The starting design is a 68-residue minibinder whose three helices all reach its target, a DUF1801 domain-containing protein.

Target sequence: MRTSKGVNILNCQQISLDNDRRCITLPNRVELDSFLDKFTPELAKSTRGVLKAMRKLCPGAIELVYDNYNALAIGFATGERVKDVWFSIAVFPKWASLFFFRTVPLADPEKLLKGAGRTTRHIVLKDGAGTLAEPAVRALIDQALEKAGRPFKFGGRGRIVIKSVSARQRPRRPPQKATSRRSRK

Starting binder: QSVSDYIMLQLFLMTVFLADDDATKAEKLEQLAEMKSFFKKYGDDMDDDQRAEFNVLLNALKRKIKAS

Modelled complex:
Amino acid sequence: MRTSKGVNILNCQQISLDNDRRCITLPNRVELDSFLDKFTPELAKSTRGVLKAMRKLCPGAIELVYDNYNALAIGFATGERVKDVWFSIAVFPKWASLFFFRTVPLADPEKLLKGAGRTTRHIVLKDGAGTLAEPAVRALIDQALEKAGRPFKFGGRGRIVIKSVSARQRPRRPPQKATSRRSRK
Amino acid sequence: QSVSDYIMLQLFLMTVFLADDDATKAEKLEQLAEMKSFFKKYGDDMDDDQRAEFNVLLNALKRKIKAS
């Protein structure tokens, strides 16, 4: 029985063997959940609701996960390349946003879309999945899906692919009340 | 194609950074330096659409820094 300081033989030897066999298949859903759990419980729960709604809108999508410096990004894609991503959820410490790729311009009479890019726009998901259900937001999503040629087909189960985890990340939770105020910004 | 995919990823991450209204001035300046370094290394590999997108994002970041 190993103690907290013991060496796990499985840890050392299996890692070496698994490198020779391509990769260890970890439960990528568990790893995505661990990334979400870095955020506040409220935002993590809200984001899980958003992802569930997005999986219904993009049936069979491959979820490409980039746990980047300033945000956790989950792309909804038809393949494993960035060029295959049509939507992304980006999670910042205090909110999440839906991104539209390659489908702009969109008819946006309520002027919901934000962003400076030529080919991308985004919407702050103020009410999580509730924002996705708003008629004006659904109209934008439906337009984007039509422009993409309806690339998501019912019948797929999709999968989650962890693409990258940045070594340095902004704290995913807002600063606590300073009983010892940090000068770092 | 592989280089082009990497460029598209970086442009995507730049758009995500620009959507971060809570980014500090120091973070924006670091991002600017990273974008300049990225262009030095990959600018010649960008097609016209990628280069135009990069320039729009770079100018948007500069404006946000000036407003900070």
């Amino acid at each position: 029985m190993r103690t907290s300081k013991g060496v796990n033989i499985l840890n050392c030897q299996q890692i070496s063997l698994d490198n020779d066999r391509r990769c260890i298949t970890l439960p990528n859903r568990v790893e995505l959940d661990s990334f979400l759990d870095k955020f506040t419980p409220e935002l993590a729960k809200s984001t899980r609701g958003v992802l569930k709604a997005m999986r219904k809108l993009c049936p069979g999508a491959i979820e490409l996960v980039y746990d980047n410096y300033n945000a956790l990004a989950i792309g909804f894609a038809t393949g494993e390349r960035v060029k295959d991503v049509w939507f992304s959820i980006a999670v910042f410490p205090k909110w999440a946003s839906l991104f539209f790729f390659r489908t702009v311009p969109l008819a946006d009479p309520e002027k919901l879309l934000k962003g400076a890019g030529r080919t991308t726009r985004h919407i702050v998901l103020k009410d999580g999945a509730g924002t996705l259900a708003e008629p004006a937001v659904r109209a934008l999503i439906d337009q984007a899906l039509e422009k993409a040629g309806r690339p998501f087909k019912f019948g797929g189960r999709g999968r989650i692919v962890i693409k990258s985890v940045s070594a340095r990340q902004r704290p995913r939770r807002p600063p606590q009340k300073a009983t010892s105020r940090r000068s770092r910004k | 194609q592989s280089v082009s995919d990497y460029i598209m990823l970086q442009l995507f991450l730049m758009t995500v950074f620009l959507a971060d209204d809570d980014a500090t001035k120091a973070e924006k300046l670091e991002q600017l330096a990273e974008m300049k370094s990225f262009f030095k290394k990959y600018g010649d590999d960008m097609d016209d659409d990628q280069r135009a997108e990069f320039n729009v994002l770079l100018n948007a970041l500069k404006r946000k820094i000036k407003a900070s």

Helix 1 lies across the target's strands, setting binder Phe12, Val16 and Ala19 against a largely aromatic surface that includes target Phe92, Phe99 and Phe101. Acidic residues in the following loop and helix 2 pair with target Lys94, Arg168 and Arg170, while helix 3 rests on target Gly117 and Arg118. All structures and binding effects described here come from computed models of the complex, not from measurement. Each variant is compared with the template, the best design up to that point.

The swap D5P alters helix 1, where binder Asp5 lies against target Arg81 and forms a salt bridge with it. In the prediction, D5P seems to hurt binding badly. Pro5 makes no lasting contact, and binder Glu53 leaves target Gly117. Losing the charge pair may matter, as may proline's tendency to distort a helix.

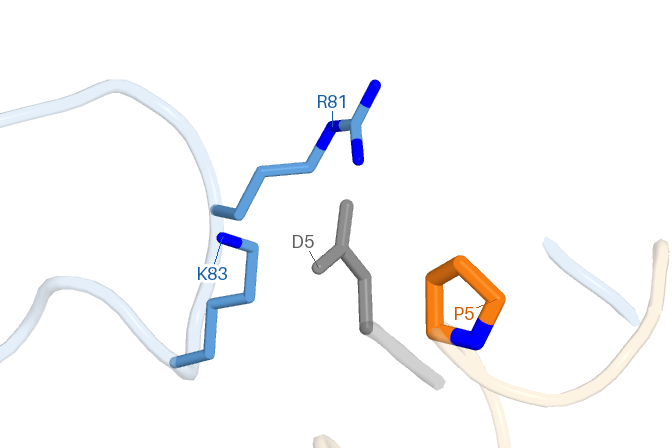
D5P beside target Arg81 and Lys83, with the old side chain in gray, the new one in orange and target residues in blue. In every panel, a dashed line is a polar contact in that particular model; only those that persist from model to model count as bonds in the text.

L9D and K41R come together. Binder Leu9, in helix 1, touches target Tyr66 and Val82, whereas binder Lys41, in helix 2, has no stable partner on the target. Relative to the template, predicted affinity is raised, and both swaps are carried forward. Asp9 keeps leucine's contacts and adds a hydrogen bond to target Tyr66, while Arg41 stays unengaged. Binder Phe12 gains target Val82 and binder Leu13 gains target Tyr66, although binder Val16 and Glu53 each shed some packing. The hydrogen bond is a plausible cause, but neither swap is tested alone.

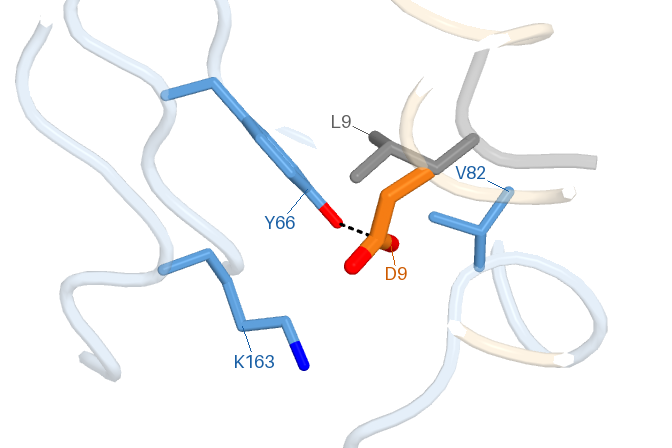
L9D with target Tyr66, Val82 and Lys163.

M8T replaces binder Met8, a helix 1 residue resting on target Val82. This variant is predicted to be a much weaker binder than the template. Thr8 still touches the same valine, so the contacts do not explain the drop. A short, β-branched threonine may cover the surface less well and support the helix less than methionine does.

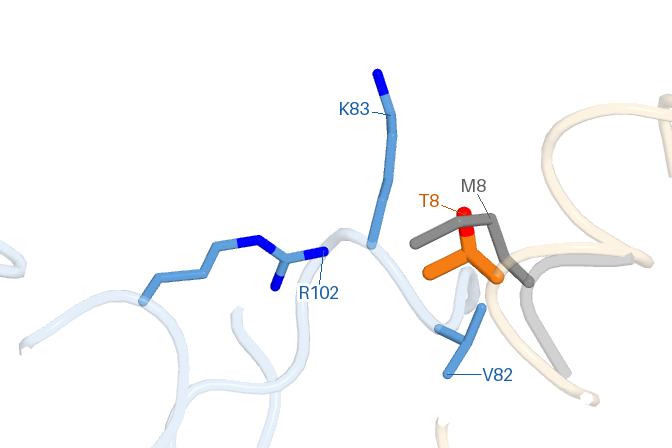
M8T with target Val82, Lys83 and Arg102.

In helix 3, E53Y changes binder Glu53, which leans on target Arg118. The modelled affinity trails that of the template. Tyr53 only grazes target Thr120, binder Ala52 and Val56 lose target Arg118, and binder Glu27 no longer packs against target Tyr69. The bulky, uncharged ring probably unsettles the fit of helix 3 around the arginine.

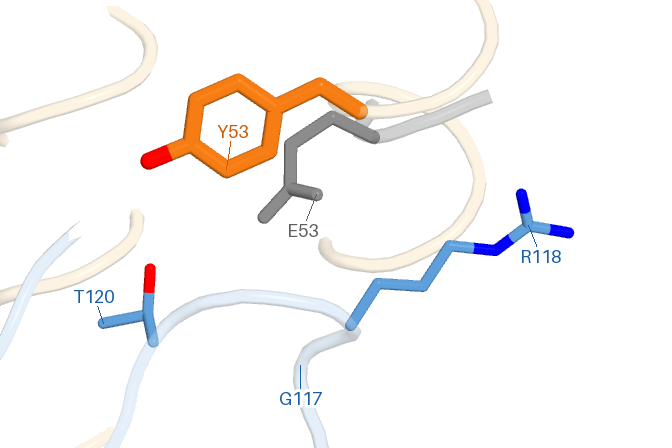
E53Y with target Gly117, Arg118 and Thr120.

F17D and A19L both fall in helix 1, where binder Phe17 meets target Asn70 and binder Ala19 meets target Phe99 and His122. Together they appear to damage predicted binding severely. Both positions keep their partners, and Leu19 also reaches target Phe92. However, binder Val16 shifts from that ring to target Ala73, binder Asp21 loses a salt bridge to target Lys114, and binder Glu27 loses its packing with target Tyr69. Leucine may crowd its neighbors, or aspartate may be a poor substitute for a large nonpolar ring; the effects cannot be separated.

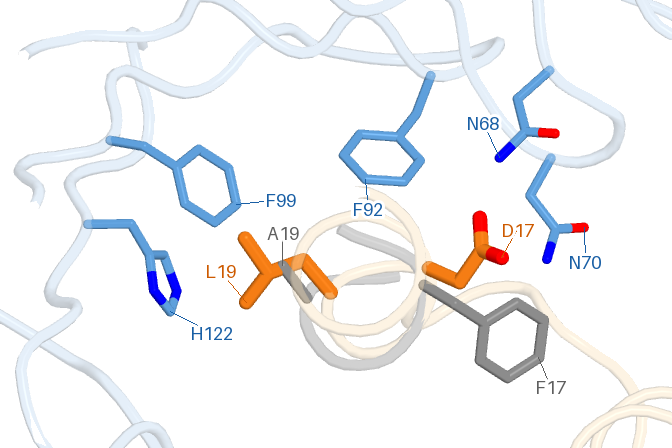
F17D and A19L with target Asn68, Asn70, Phe92, Phe99 and His122.

D20E lengthens binder Asp20, a loop residue that touches target Phe92 and pairs with target Arg170. Computed affinity is sharply lowered relative to the template. The variant cannot be placed reliably on the target, so its contacts are unknown. Since the charge is unchanged, side-chain length or loop geometry is the likely issue.

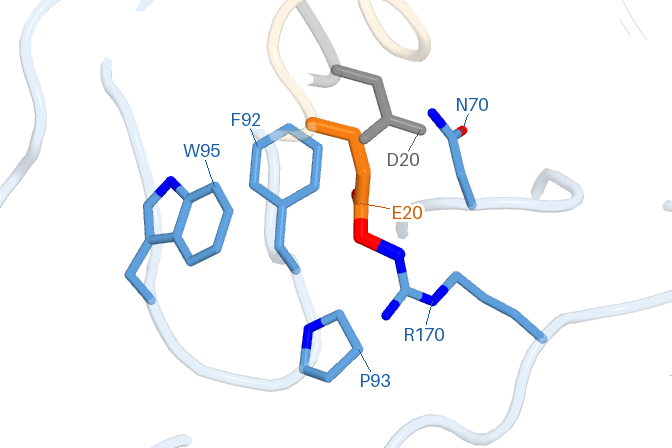
D20E with target Asn70, Phe92, Pro93, Trp95 and Arg170.

D5A is combined with D22R. Binder Asp5 contacts target Arg81, and binder Asp22, in the loop, lies on target Trp95 and forms a salt bridge with target Lys94. The variant is expected to bind more weakly than the template. Ala5 has no persistent contact, and Arg22 keeps the tryptophan but brings a positive charge close to the lysine. The bridge from binder Asp21 to target Lys114 also goes. Repulsion is a reasonable suspect, though the loss at position 5 may contribute.

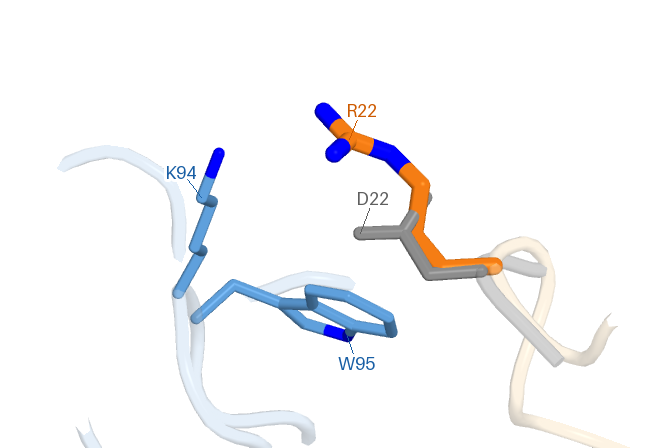
D22R with target Lys94 and Trp95.

D22T on its own puts a neutral residue in place of binder Asp22, the partner of target Lys94 and Trp95. The predicted affinity roughly equals that of the template, which is retained. Thr22 stays on the tryptophan and hydrogen-bonds to target Arg170, while the salt bridges to target Lys94 and Lys114 disappear. The new bond may offset those losses.

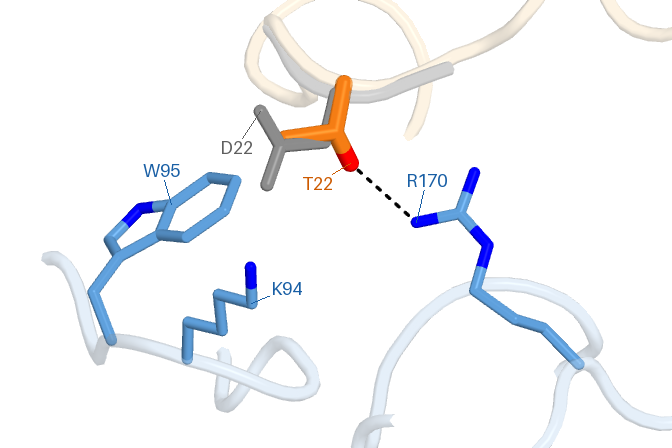
D22T with target Lys94, Trp95 and Arg170.

F12S and L13S change the middle of helix 1. Binder Phe12 sits among target Tyr66, Ala73, Val82, Ser88 and Phe101, and binder Leu13 touches target Tyr66 and Asn68. As modelled, the pair seems binding-neutral, and it is not adopted. Ser12 retains only target Val82, Ser13 just brushes target Asn68, and binder Val16 regains target Phe99. The contacts do not explain why so much lost packing costs so little.

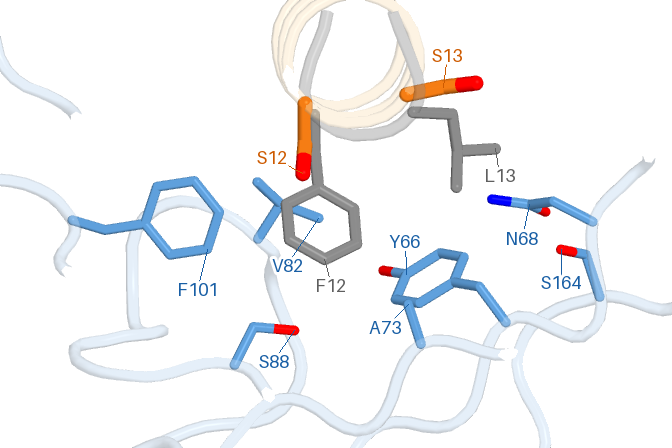
F12S and L13S with target Tyr66, Asn68, Ala73, Val82, Ser88 and Phe101.

F12S is next paired with E53Q, changing both the binder ring that spans target Tyr66, Val82 and Phe101 and the binder glutamate on target Arg118. Relative to the template, predicted affinity is greatly lowered, and no dependable bound arrangement emerges. Because Ser12 is tolerated alongside L13S, it cannot simply take the blame. E53Q, or the disturbance of helices 1 and 3 at once, may be responsible.

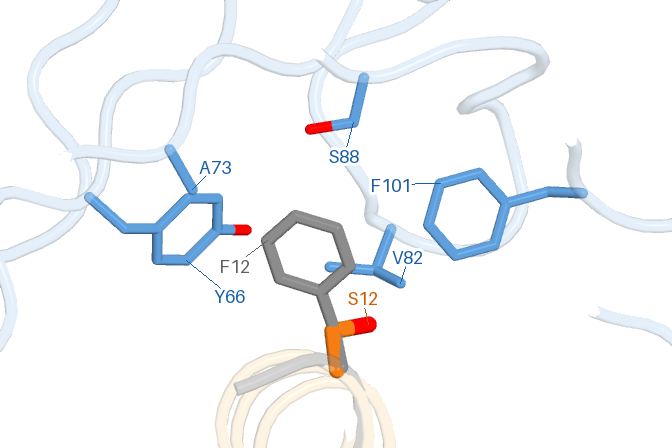
F12S, with the variant laid onto the earlier design's pose, among target Tyr66, Ala73, Val82, Ser88 and Phe101.

D22E adds a methylene group to binder Asp22, next to its partners, target Lys94 and Trp95. This variant is predicted to be a stronger binder than the template and takes its place. Glu22 preserves the salt bridge and the tryptophan contact, and now also packs along the lysine. The extra reach probably lets it combine charge pairing with a closer fit.

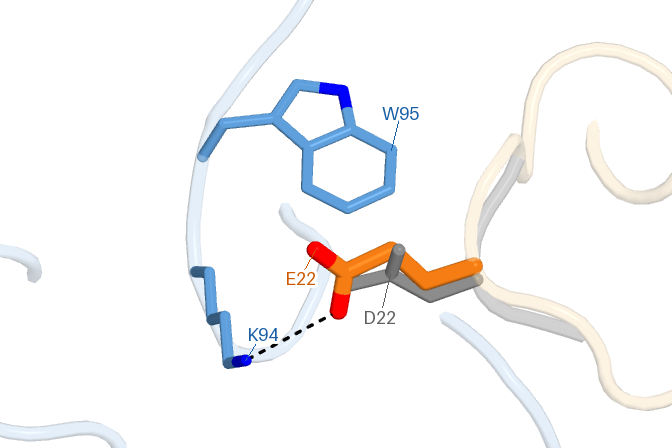
D22E with target Lys94 and Trp95.

A23Q enlarges binder Ala23, a loop residue in marginal contact with target Arg170. The computed affinity falls below that of the template. Gln23 engages the arginine no more firmly, although binder Asp20 gains a hydrogen bond to target Asn70. These contacts offer no clear reason for the decline.

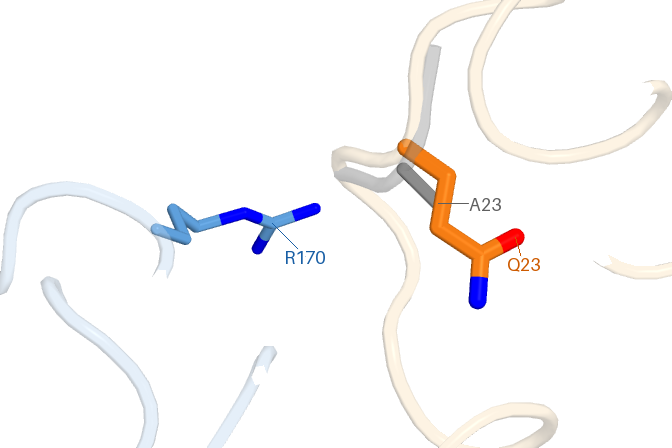
A23Q with target Arg170.

F12L comes with R41Y. Binder Phe12 occupies its site among target Tyr66, Ala73, Val82, Ser88 and Phe101, while binder Arg41 has no regular contact. The prediction suggests a heavy cost to binding. Leu12 holds only target Val82 and Phe101, and Tyr41 remains unengaged. Reduced packing is an incomplete explanation, since the double-serine variant loses more without a predicted penalty; an effect of Tyr41 on the binder itself is also possible.

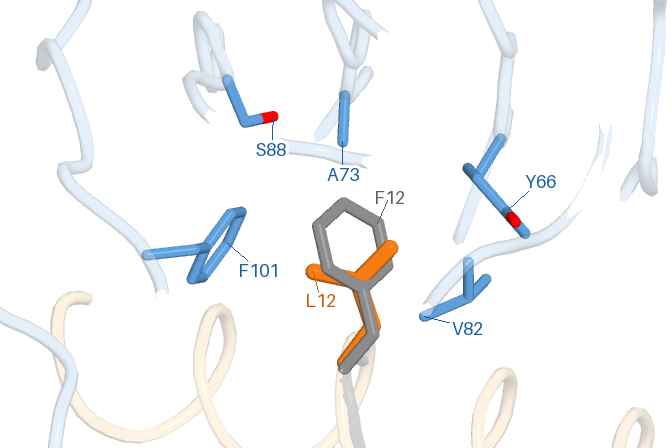
F12L with target Tyr66, Ala73, Val82, Ser88 and Phe101.

Y6L replaces binder Tyr6, a helix 1 residue with no consistent target contact. In modelled binding, the variant is essentially no different from the template, which stays. Leu6 finds no partner either, suggesting that this position contributes little to the interface.

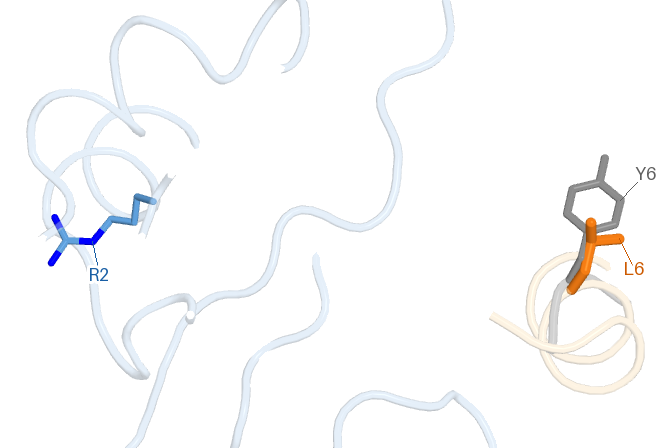
Y6L with target Arg2.

D20E returns on the template that carries Glu22, with binder Asp20 still against target Phe92 and Arg170. Its expected affinity trails that of the template. This time Glu20 is seen to keep both the packing and the salt bridge, so no missing contact accounts for the result. Both attempts suggest that the shorter acid fits this site better.

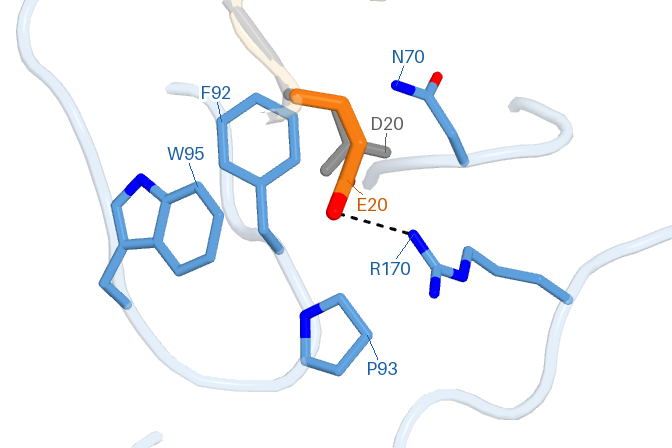
D20E among target Asn70, Phe92, Pro93, Trp95 and Arg170.

D9Q and E30I each replace an acid. Binder Asp9 touches and hydrogen-bonds to target Tyr66, and binder Glu30, in helix 2, pairs with target Arg168. The combination seems to hurt predicted binding. Gln9 lies against target Tyr66 and Val82 without the hydrogen bond, and Ile30 has no stable contact, although binder Val16 recovers target Phe99. Either lost polar interaction could underlie the drop.

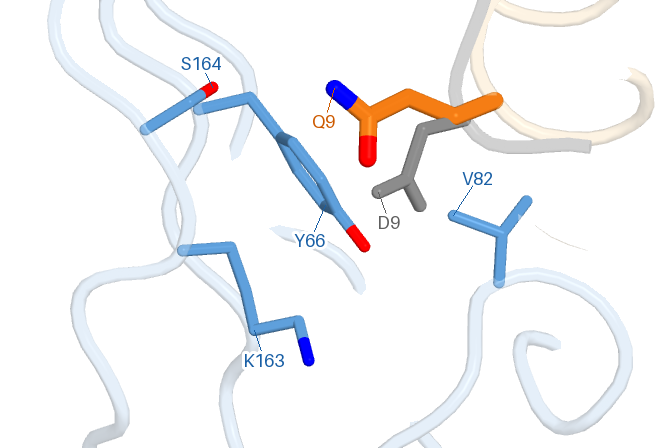
D9Q with target Tyr66, Val82, Lys163 and Ser164.

Q31M changes binder Gln31, a helix 2 residue that makes no sustained contact with the target. Relative to the template, predicted affinity is raised, and the swap is kept. Met31 settles against target Ile9 and Leu10. Binder Glu30 now touches that isoleucine too, and binder Glu34 hydrogen-bonds to its backbone and meets target Asn8. The flexible, nonpolar methionine probably gives this target loop a surface to rest on, bringing it within reach of the neighboring residues.

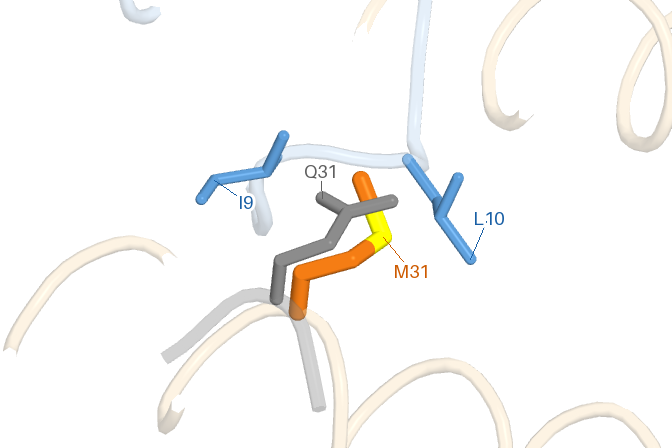
Q31M with target Ile9 and Leu10.

The best design overall carries L9D, D22E, Q31M and K41R. It is predicted to bind far better than the start, and its interface is modelled with confidence.

Final binder: QSVSDYIMDQLFLMTVFLADDEATKAEKLEMLAEMKSFFKRYGDDMDDDQRAEFNVLLNALKRKIKAS

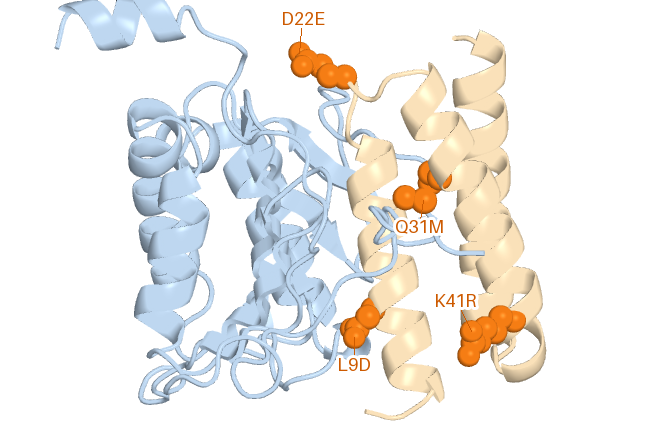
The final complex, with the target in pale blue, the binder in pale orange and the side chains changed by L9D, D22E, Q31M and K41R as orange spheres.

Against this target, the predictions favor a mostly nonpolar helix laid over the strands, with acidic residues around it. Binder Met8, Phe12, Val16, Phe17 and Ala19 supply much of the packing, although the need for a ring at position 12 is unsettled. A nonpolar side chain such as methionine at binder position 31 extends the interface to target Ile9 and Leu10.

Among the binder's acids, the favored arrangement has Asp9 at target Tyr66, Asp20 and Glu27 at target Arg170, Glu22 at target Lys94, Glu30 at target Arg168, and Asp49 and Glu53 at target Arg118. Length matters as well as charge: the models prefer aspartate at position 20 but glutamate at 22.

The predictions argue against proline at binder position 5, threonine at 8, glutamine at 23 and tyrosine at 53. With less certainty, because these swaps come only in pairs, they also discourage a positive charge facing target Lys94, an acid at binder position 17 together with extra bulk at 19, and removal of the acids at 9 and 30.